# Editing an antibody Fv against a Flavobacteriales histidine phosphatase family protein

Target sequence: MPKKLITLLVLVFGFQSCQIAQKGELFTIYLVRHSEKDLASENEADPPLTKCGKQRSESLSRFLEDVKLDAIYSTDYSRTINTAKPTANSKELKIEKYNPRDLVGFSKLLIDAKKDVLVVGHSNTTGVLAGLLIGEELGEIDLDIYDRIYQVVISNENGRLHVFHSPFACKE

Starting heavy and light variable domains: VH: QVQLVQSGAEVKKPGASVKVSCKASGYTFTNAFMHWVRQAPGQRPEWMGWIHPELDLIKYSQKFQDRVNLTRDTSASTVFMELINLRFEDTAIYYCIRLNDLGPWGQGTLVTVSS VL: EIVLTQSPLSLPVTLGQPASISCRSSQDLLRSSGDYSLNWFQQRPGQSPRRLIYKASNRDSGVPDRFSGSGSGTDFTLRISRVEAEDIGVYYCMQAKRFTLTFGQGTRLEIK

A model of the two together, with the target as the first chain:
């Protein structure tokens, strides 16, 4: 009795286990301290920016002119908000608030969001946050330094830090 | 000349708590993270957590998060590690540590848990 | 979590002979400063750990010249050019990248 062999055409696709590993998204976080504050202000807790501090904030917006940003973050102080404002206006972005007393939570939020952002903070928070993002201890910014810009480039949860010096200088 | 000076050895019973102090000198206390590590007899050292004294930022290791409390007194340049609900396996030398290039360890505090 | 794996875990040596201890990290330990977050500690019997090497290759103050560290990326080595009797103890590598401290298992160095 001849049984016809049913030839089941089984296409064995060799699924290469050496496919390109999933690449994490690359994103960039810019961090700055607020611009110069008015040390003569009667509001010692929340002093406004000086005239020079406003000019430095405009200079920051020009520095970031050709940088795409997805979000802008600031603490809830007039000096940090106003430092961010020229960039926020130029990019047509809202200024989102963050809690400077929960930088561990905020650093995780930034890493999980995977977005290109500007973060404005304070002399005692900006370096700490940059350090949390790159996994290294960084110190605070000295009180007389207003020209430092941190750029953190993150890929696969690994951060690389570049430190820039704003060329803007206050005129006396 | 960075120095970390810890409180003295303690003997505790199971179920008690211990609070170890670490007084810092020779640097700006508020600018640096302080880590806590313990080493049980015959074991490798293990990390318990860190505190940033100025910002009161704290992270605990998952193993200790329910029993360890890190605090500070910035006016005294001192950090504290409290471990509650002590067990026999908590017998160890406890160290405070500065990281990076400043890197001294405290001299260690032996905590012995025995009935 | 960054895992450090030491080898060998037990290292019998003859006095005056060289010794090498390997430490492998599960992740690259390069910091943004260009330095590696890899340290070597010596723990003599009954004593607290003592730092020998920091930033992978820098000897700490008071550490004899016979100790040296080398390596990059994920692979690091502690070398003792001529083992002396006081070198008996346990050696640990330790990393501090990402704010969590992790230690290798330790290498017990003994004189044959």
């Amino acid at each position: 009795m001849p049984k016809k062999l049913i030839t089941l055409l089984v296409l064995v696709f060799g699924f290469q286990s050496c496919q390109i590993a999933q690449k994490g998204e690359l994103f960039t976080i810019y961090l700055v301290r607020h611009s110069e504050k008015d040390l003569a202000s009667e509001n010692e807790a929340d002093p406004p920016l000086t005239k020079c501090g406003k000019q430095r904030s405009e200079s920051l917006s020009r520095f970031l002119e050709d940088v795409k940003l997805d979000a802008i973050y600031s603490t809830d102080y007039s000096r940090t908000i106003n430092t961010a404002k020229p960039t926020a206006n130029s990019k047509e972005l809202k200024i989102e608030k963050y809690n400077p007393r929960d930088l561990v939570g905020f650093s995780k939020l930034l890493i999980d969001a995977k977005k290109d952002v500007l973060v404005v903070g304070h002399s005692n928070t900006t370096g700490v946050l940059a350090g949390l993002l790159i996994g290294e201890e960084l110190g605070e910014i000295d009180l007389d330094i207003y020209d430092r810009i941190y750029q953190v480039v993150i890929s696969n949860e690994n951060g690389r830090l570049h430190v820039f010096h704003s060329p803007f200088a206050c005129k006396e | 000349q960075v120095q970390l000076v810890q409180s003295g050895a303690e003997v505790k019973k199971p179920g008690a708590s211990v609070k170890v102090s670490c007084k810092a000198s020779g640097y700006t206390f508020t600018n640096a993270f302080m880590h806590w590590v313990r080493q049980a007899p015959g074991q490798r050292p293990e990390w318990m957590g860190w505190i940033h004294p100025e910002l009161d930022l704290i992270k605990y290791s998952q193993k200790f998060q329910d029993r360890v409390n890190l605090t500070r007194d910035t006016s005294a340049s001192t950090v504290f590690m409290e471990l509650i609900n002590l067990r026999f396996e908590d017998t160890a030398i406890y160290y405070c540590i500065r990281l990076n290039d400043l890197g001294p360890w405290g001299q260690g505090t032996l905590v012995t848990v025995s009935s | 979590e960054i895992v450090l794996t030491q080898s060998p875990l037990s290292l019998p040596v003859t006095l005056g002979q060289p010794a090498s201890i390997s430490c492998r990290s599960s992740q690259d330990l390069l910091r943004s400063s260009g330095d590696y977050s890899l340290n070597w500690f010596q723990q003599r019997p009954g004593q607290s750990p003592r730092r020998l090497i920091y930033k992978a290759s820098n000897r700490d103050s008071g550490v004899p010249d016979r100790f040296s560290g080398s390596g990059s990326g994920t692979d690091f080595t502690l070398r003792i050019s001529r083992v002396e009797a006081e070198d008996i103890g346990v050696y640990y590598c330790m990393q501090a990248k990402r704010f969590t401290l992790t230690f290798g298992q330790g290498t017990r160095l003994e004189i044959k």

The site on this histidine phosphatase family protein combines hydrophobic helix residues (L103, V104, V128, L132, I134), polar and largely acidic loops (including N124, T125, E136, E137, E140 and E157), and a strand from N158 to L161. Residues are numbered sequentially along each chain, without an antibody numbering scheme. All structures and binding effects here are computed, not measured.

## Round 1

Q: Heavy W50 packs against target V104 and L132, while light A96 grazes target G135. Suppose heavy W50L/light A96K is introduced. What happens to binding?

A: Probably little changes, and the starting design stays. The pose shifts: heavy L50 only brushes target E137, light K96 forms a salt bridge with that glutamate, and heavy L57 takes over the packing on target V104 and L132. Gains and losses may cancel.

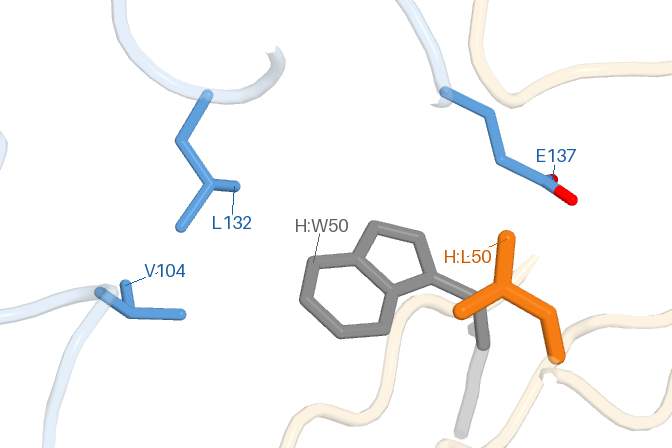
Heavy W50L near target V104, L132 and E137, with the old side chain gray, the new one orange and target residues blue. The close-ups each come from a single predicted structure, whose polar contacts are dashed; the text goes by what most predictions agree on, which may be fewer bonds.

## Round 2

Q: Heavy E54 hydrogen-bonds to and packs against target N124, close to the like charge of target E140. Does heavy E54Y qualify as an improvement?

A: It doesn't; predicted binding falls sharply, and the edit is dropped. No reliable pose emerges. Tyrosine removes the charge, but its ring may be too bulky beside target N124.

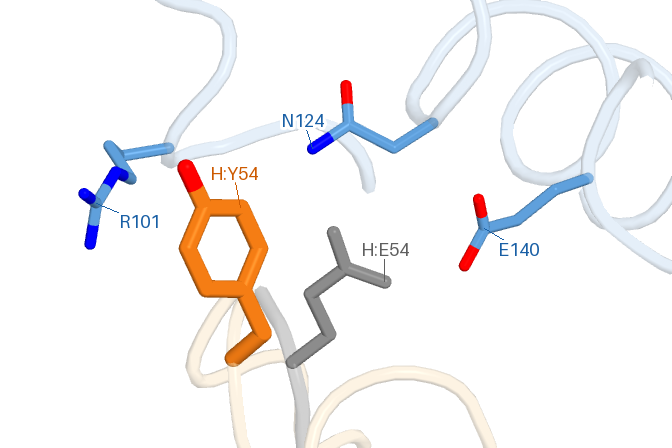
Heavy E54Y with target R101, N124 and E140.

## Round 3

Q: Heavy L55 rests on target N124, T125 and V128, and heavy L99 just reaches target E137. How would you describe the impact of heavy L55D/L99F?

A: Most likely very negative, so neither edit is kept. The complex cannot be modelled with confidence. A carboxylate against target V128 is plausibly costly, though the larger ring at heavy 99 could also contribute.

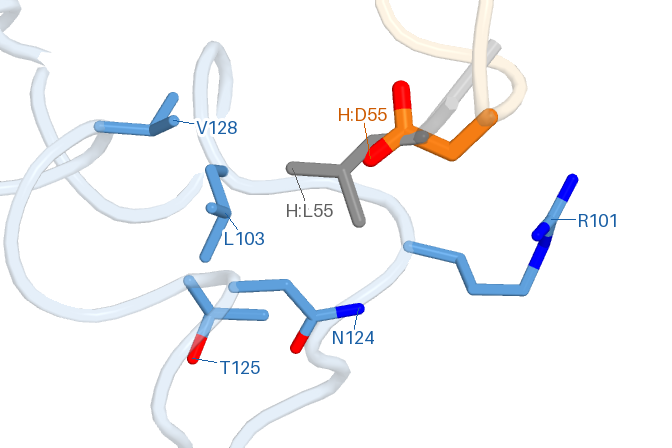
Heavy L55D, laid onto the earlier design's pose, with target R101, L103, N124, T125 and V128.

## Round 4

Q: Heavy L57 packs against target D102 and L103, and light S32 hydrogen-bonds to target E136 through backbone and side chain. What consequence does heavy L57G/light S32R have?

A: Predicted binding becomes much weaker, and the pair is discarded. The binder's placement is uncertain. Glycine gives up hydrophobic packing and arginine may crowd a snug polar contact, but their effects cannot be separated.

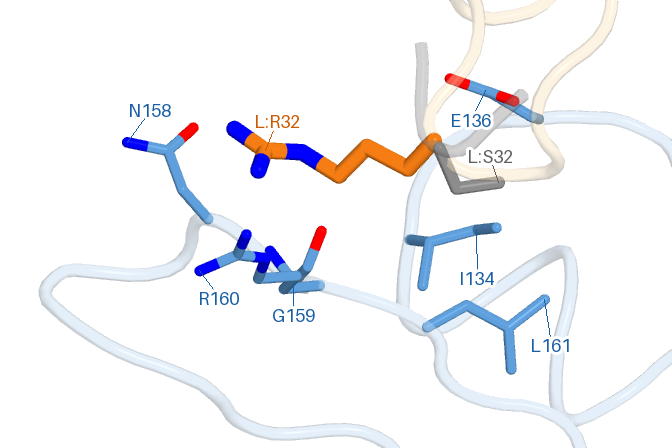
Light S32R with target I134, E136, N158, G159, R160 and L161.

## Round 5

Q: Heavy L55 still lies on target N124, T125 and V128. Does binding get worse or better with heavy L55N?

A: Far worse, most likely, so leucine stays. There is no dependable pose. Asparagine is neutral and near leucine in size, which suggests that this position needs a nonpolar surface.

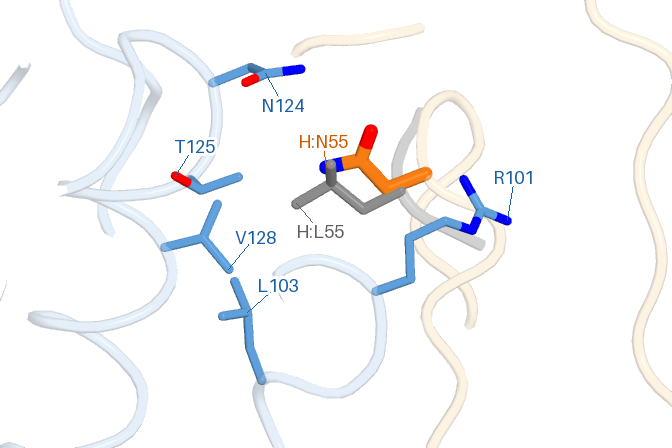
Heavy L55N, laid onto the earlier design's pose, with target R101, L103, N124, T125 and V128.

## Round 6

Q: Heavy L57 contacts target D102 and L103. Does heavy L57Q hurt binding or help it?

A: It is predicted to hurt, and is set aside. Glutamine keeps both contacts and adds hydrogen bonds to the backbone of target R101, L103 and V104. These may not repay the cost of stripping water from an amide.

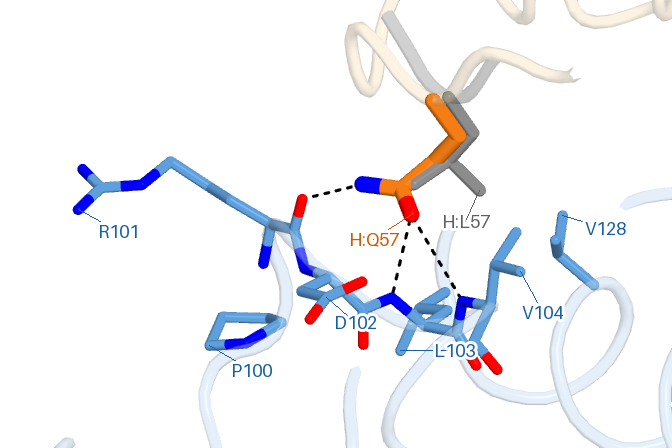
Heavy L57Q with target P100, R101, D102, L103, V104 and V128.

## Round 7

Q: Light L30 has no lasting contact with the target. Suppose light L30A is introduced. What happens?

A: Probably little change at all, and the starting design remains the best design so far. Alanine makes no stable contact either, so this side chain seems to contribute little to the interface.

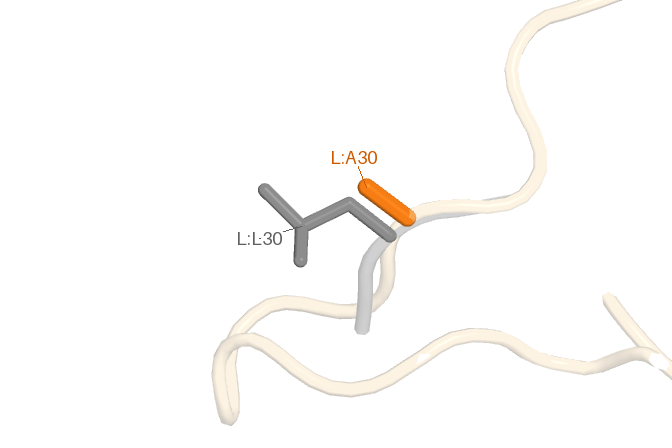
Light L30A, with no target residue near enough to draw.

## Round 8

Q: Heavy F33 packs against target E137 and hydrogen-bonds to it through its backbone. Does heavy F33N make the cut?

A: It doesn't; expected binding drops steeply, and no convincing pose is found. Asparagine could offer the same backbone bond, so the missing ring is the likelier cause.

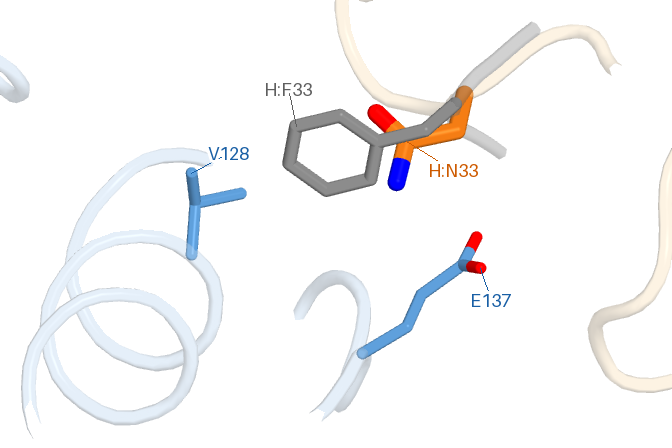
Heavy F33N with target V128 and E137.

## Round 9

Q: Heavy F33 remains against target E137. How would you describe the impact of heavy F33L?

A: Strongly negative, most likely, and phenylalanine is retained. Again the pose is unresolved. Hydrophobicity alone appears insufficient: a flat aromatic face may support the glutamate's side chain in a way that branched leucine cannot.

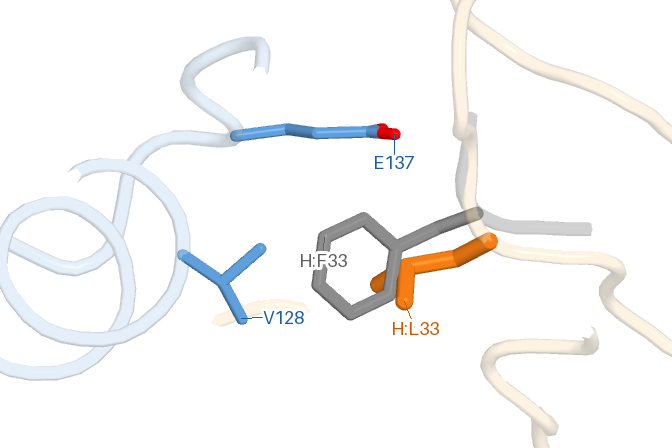
Heavy F33L with target V128 and E137.

## Round 10

Q: Heavy D56 skims target R101, and heavy N100 hydrogen-bonds to target E137. What consequence does heavy D56G/N100K have?

A: Predicted binding becomes stronger, making this the best design so far. Heavy G56 has no persistent contact, and heavy K100 only grazes target E137. Light F99 gains a backbone hydrogen bond with target G135, while heavy L55 leaves target N124. Both edits make the binder less negative, which may suit this acidic site, but the contacts give no clear explanation.

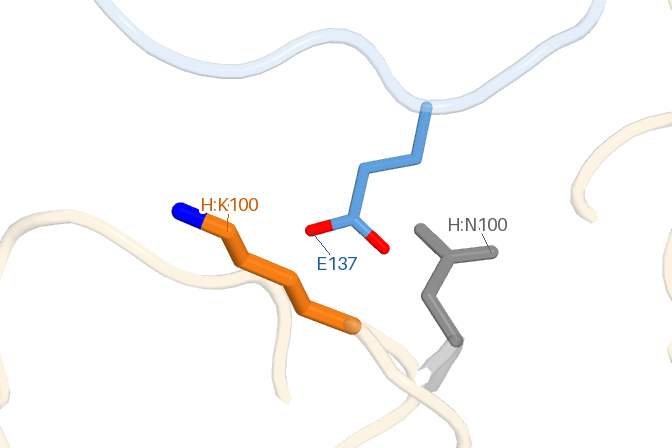
Heavy N100K with target E137, the old binder laid onto the new pose.

## Round 11

Q: Light F99 covers target G131, L132, G135, E136 and E137, with a backbone bond to G135. Does binding get worse or better with light F99L?

A: Better, most likely, and the edit carries forward. Leucine packs only against target E136 and E137, but heavy H52 now meets target V128 and heavy K100 settles against target E137. The smaller side chain may let the heavy chain sit closer.

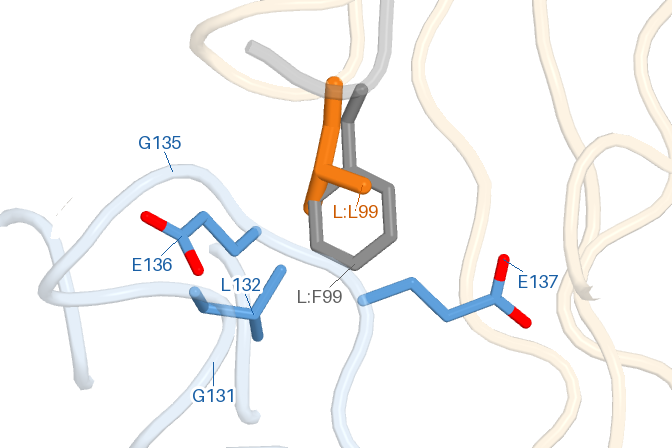
Light F99L with target G131, L132, G135, E136 and E137.

## Round 12

Q: Heavy F33 engages target E137, heavy H52 touches target V128, light S32 bonds to target E136, and light L99 lies on target E136 and E137. Does heavy F33Y/H52L with light S32K/L99F hurt binding or help it?

A: It hurts badly in the prediction, and the set is dropped. Light K32 gains hydrogen bonds to target N158 and the backbone of I134 and G159. However, heavy Y33 lacks the backbone bond to target E137, and heavy W50, L55 and L57 lose target L132, T125 and D102, respectively. Larger light-chain residues may displace the heavy chain, and light L99F undoes an earlier gain, but no edit is isolated here.

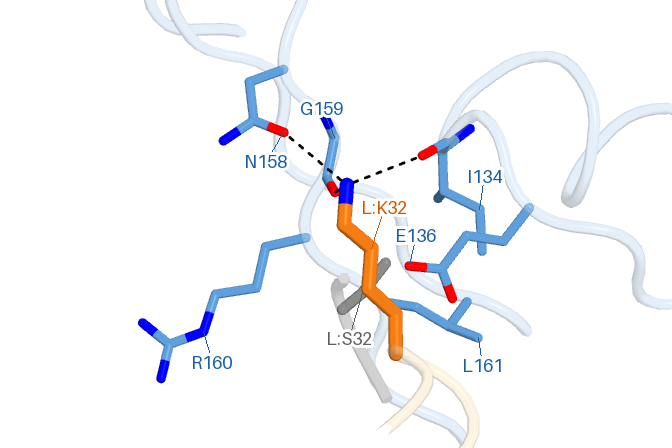
Light S32K with target I134, E136, N158, G159, R160 and L161.

## Round 13

Q: Heavy K100 packs against target E137. Suppose heavy K100S is introduced. What happens?

A: Binding probably stays about the same, and lysine is kept. Serine makes only glancing contact with target E137. A positive charge here therefore seems dispensable, and is unlikely by itself to explain round 10.

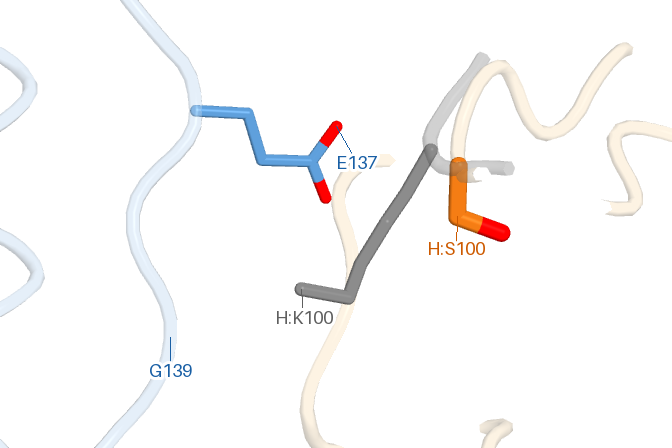
Heavy K100S with target E137 and G139.

## Round 14

Q: Heavy F33 engages target E137, heavy H52 touches target V128, heavy E54 bonds to target N124 near E140, and heavy D101 has no regular contact. Does heavy F33Y/H52Y/E54Q/D101G qualify as an improvement?

A: It qualifies; predicted binding rises, giving a new best design so far. Heavy Y33 keeps both the packing and the backbone bond, heavy Y52 rests on target V128, and heavy Q54 still bonds to target N124. Heavy G101 stays out of contact. Light S32, R98 and L99 gain contacts with target L161, E157 and G135, respectively. Removing acidic side chains may ease repulsion, although the credit belongs to the whole set.

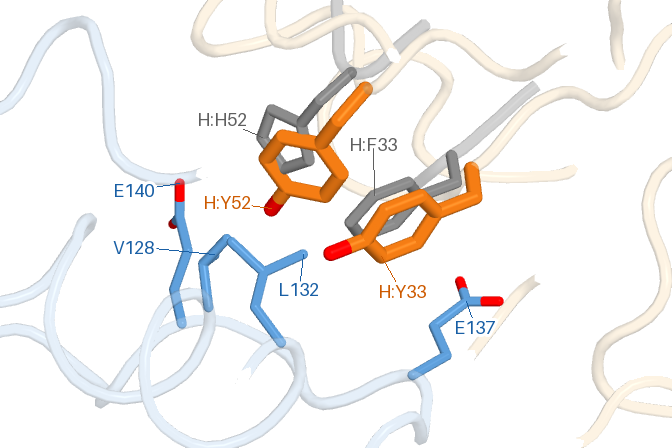
Heavy F33Y/H52Y with target V128, L132, E137 and E140.

## Round 15

Q: Heavy L55 packs against target T125 and V128, and heavy I58 brushes target V104. How would you describe the impact of heavy L55N/I58S?

A: Very negative, most likely, and both edits are rejected. No trustworthy pose results. Losing the leucine could be enough, as in round 5, leaving the serine's role unknown.

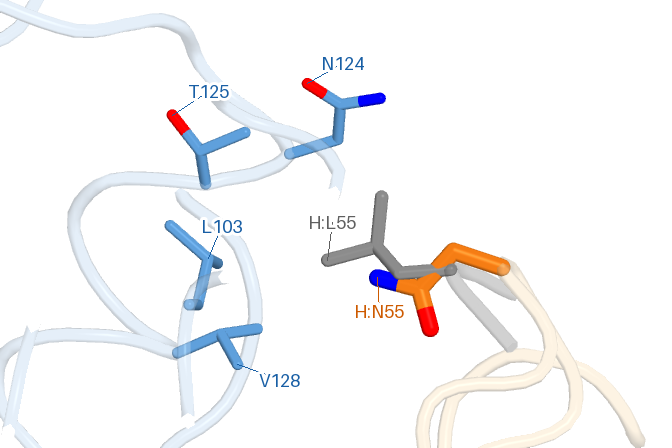
Heavy L55N with target L103, N124, T125 and V128.

## The resulting design

The overall best comes from round 14 and carries heavy F33Y/H52Y/E54Q/D56G/N100K/D101G and light F99L. Its interface is modelled with confidence, and its predicted binding is far better than the starting design's.

Final sequences: VH: QVQLVQSGAEVKKPGASVKVSCKASGYTFTNAYMHWVRQAPGQRPEWMGWIYPQLGLIKYSQKFQDRVNLTRDTSASTVFMELINLRFEDTAIYYCIRLKGLGPWGQGTLVTVSS VL: EIVLTQSPLSLPVTLGQPASISCRSSQDLLRSSGDYSLNWFQQRPGQSPRRLIYKASNRDSGVPDRFSGSGSGTDFTLRISRVEAEDIGVYYCMQAKRLTLTFGQGTRLEIK

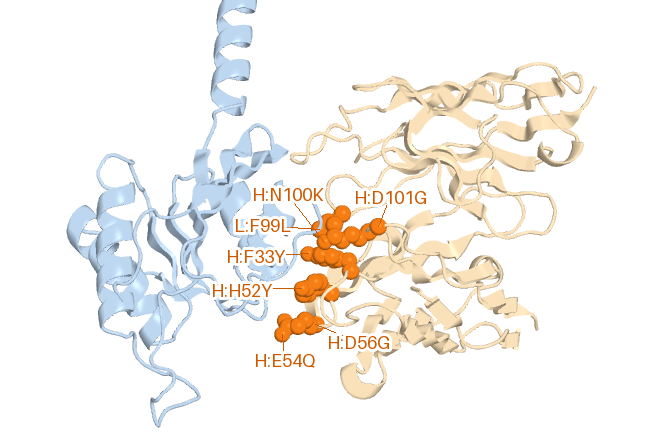
The final complex, with the target pale blue, the binder pale orange and side chains that differ from the start as orange spheres.

## What this target wants

The predictions favor hydrophobic cover for the target's helices: heavy L55 on T125 and V128, heavy L57 on L103, and, with less direct evidence, heavy W50 on V104 and L132 and heavy Y52 on V128. Against target E137, they favor an aromatic ring at heavy 33 and leucine over phenylalanine at light 99. Heavy 100 accepts lysine or serine.

Polar contacts complete the modelled interface. Heavy Q54 bonds to target N124, light S32 to target E136 and the L161 backbone, and light R98 to target G135 and N158, with a salt bridge to E157. Fewer acidic binder residues also appear favorable, though those edits always come with others.

The predictions argue against polar replacements at heavy 55 or 57, losing the ring at heavy 33, and tyrosine at heavy 54. Long basic side chains at light 32 are suspect, appearing only in combinations that fare poorly. Extra hydrogen bonds do not reliably improve predicted binding here, especially when hydrophobic packing is given up for them.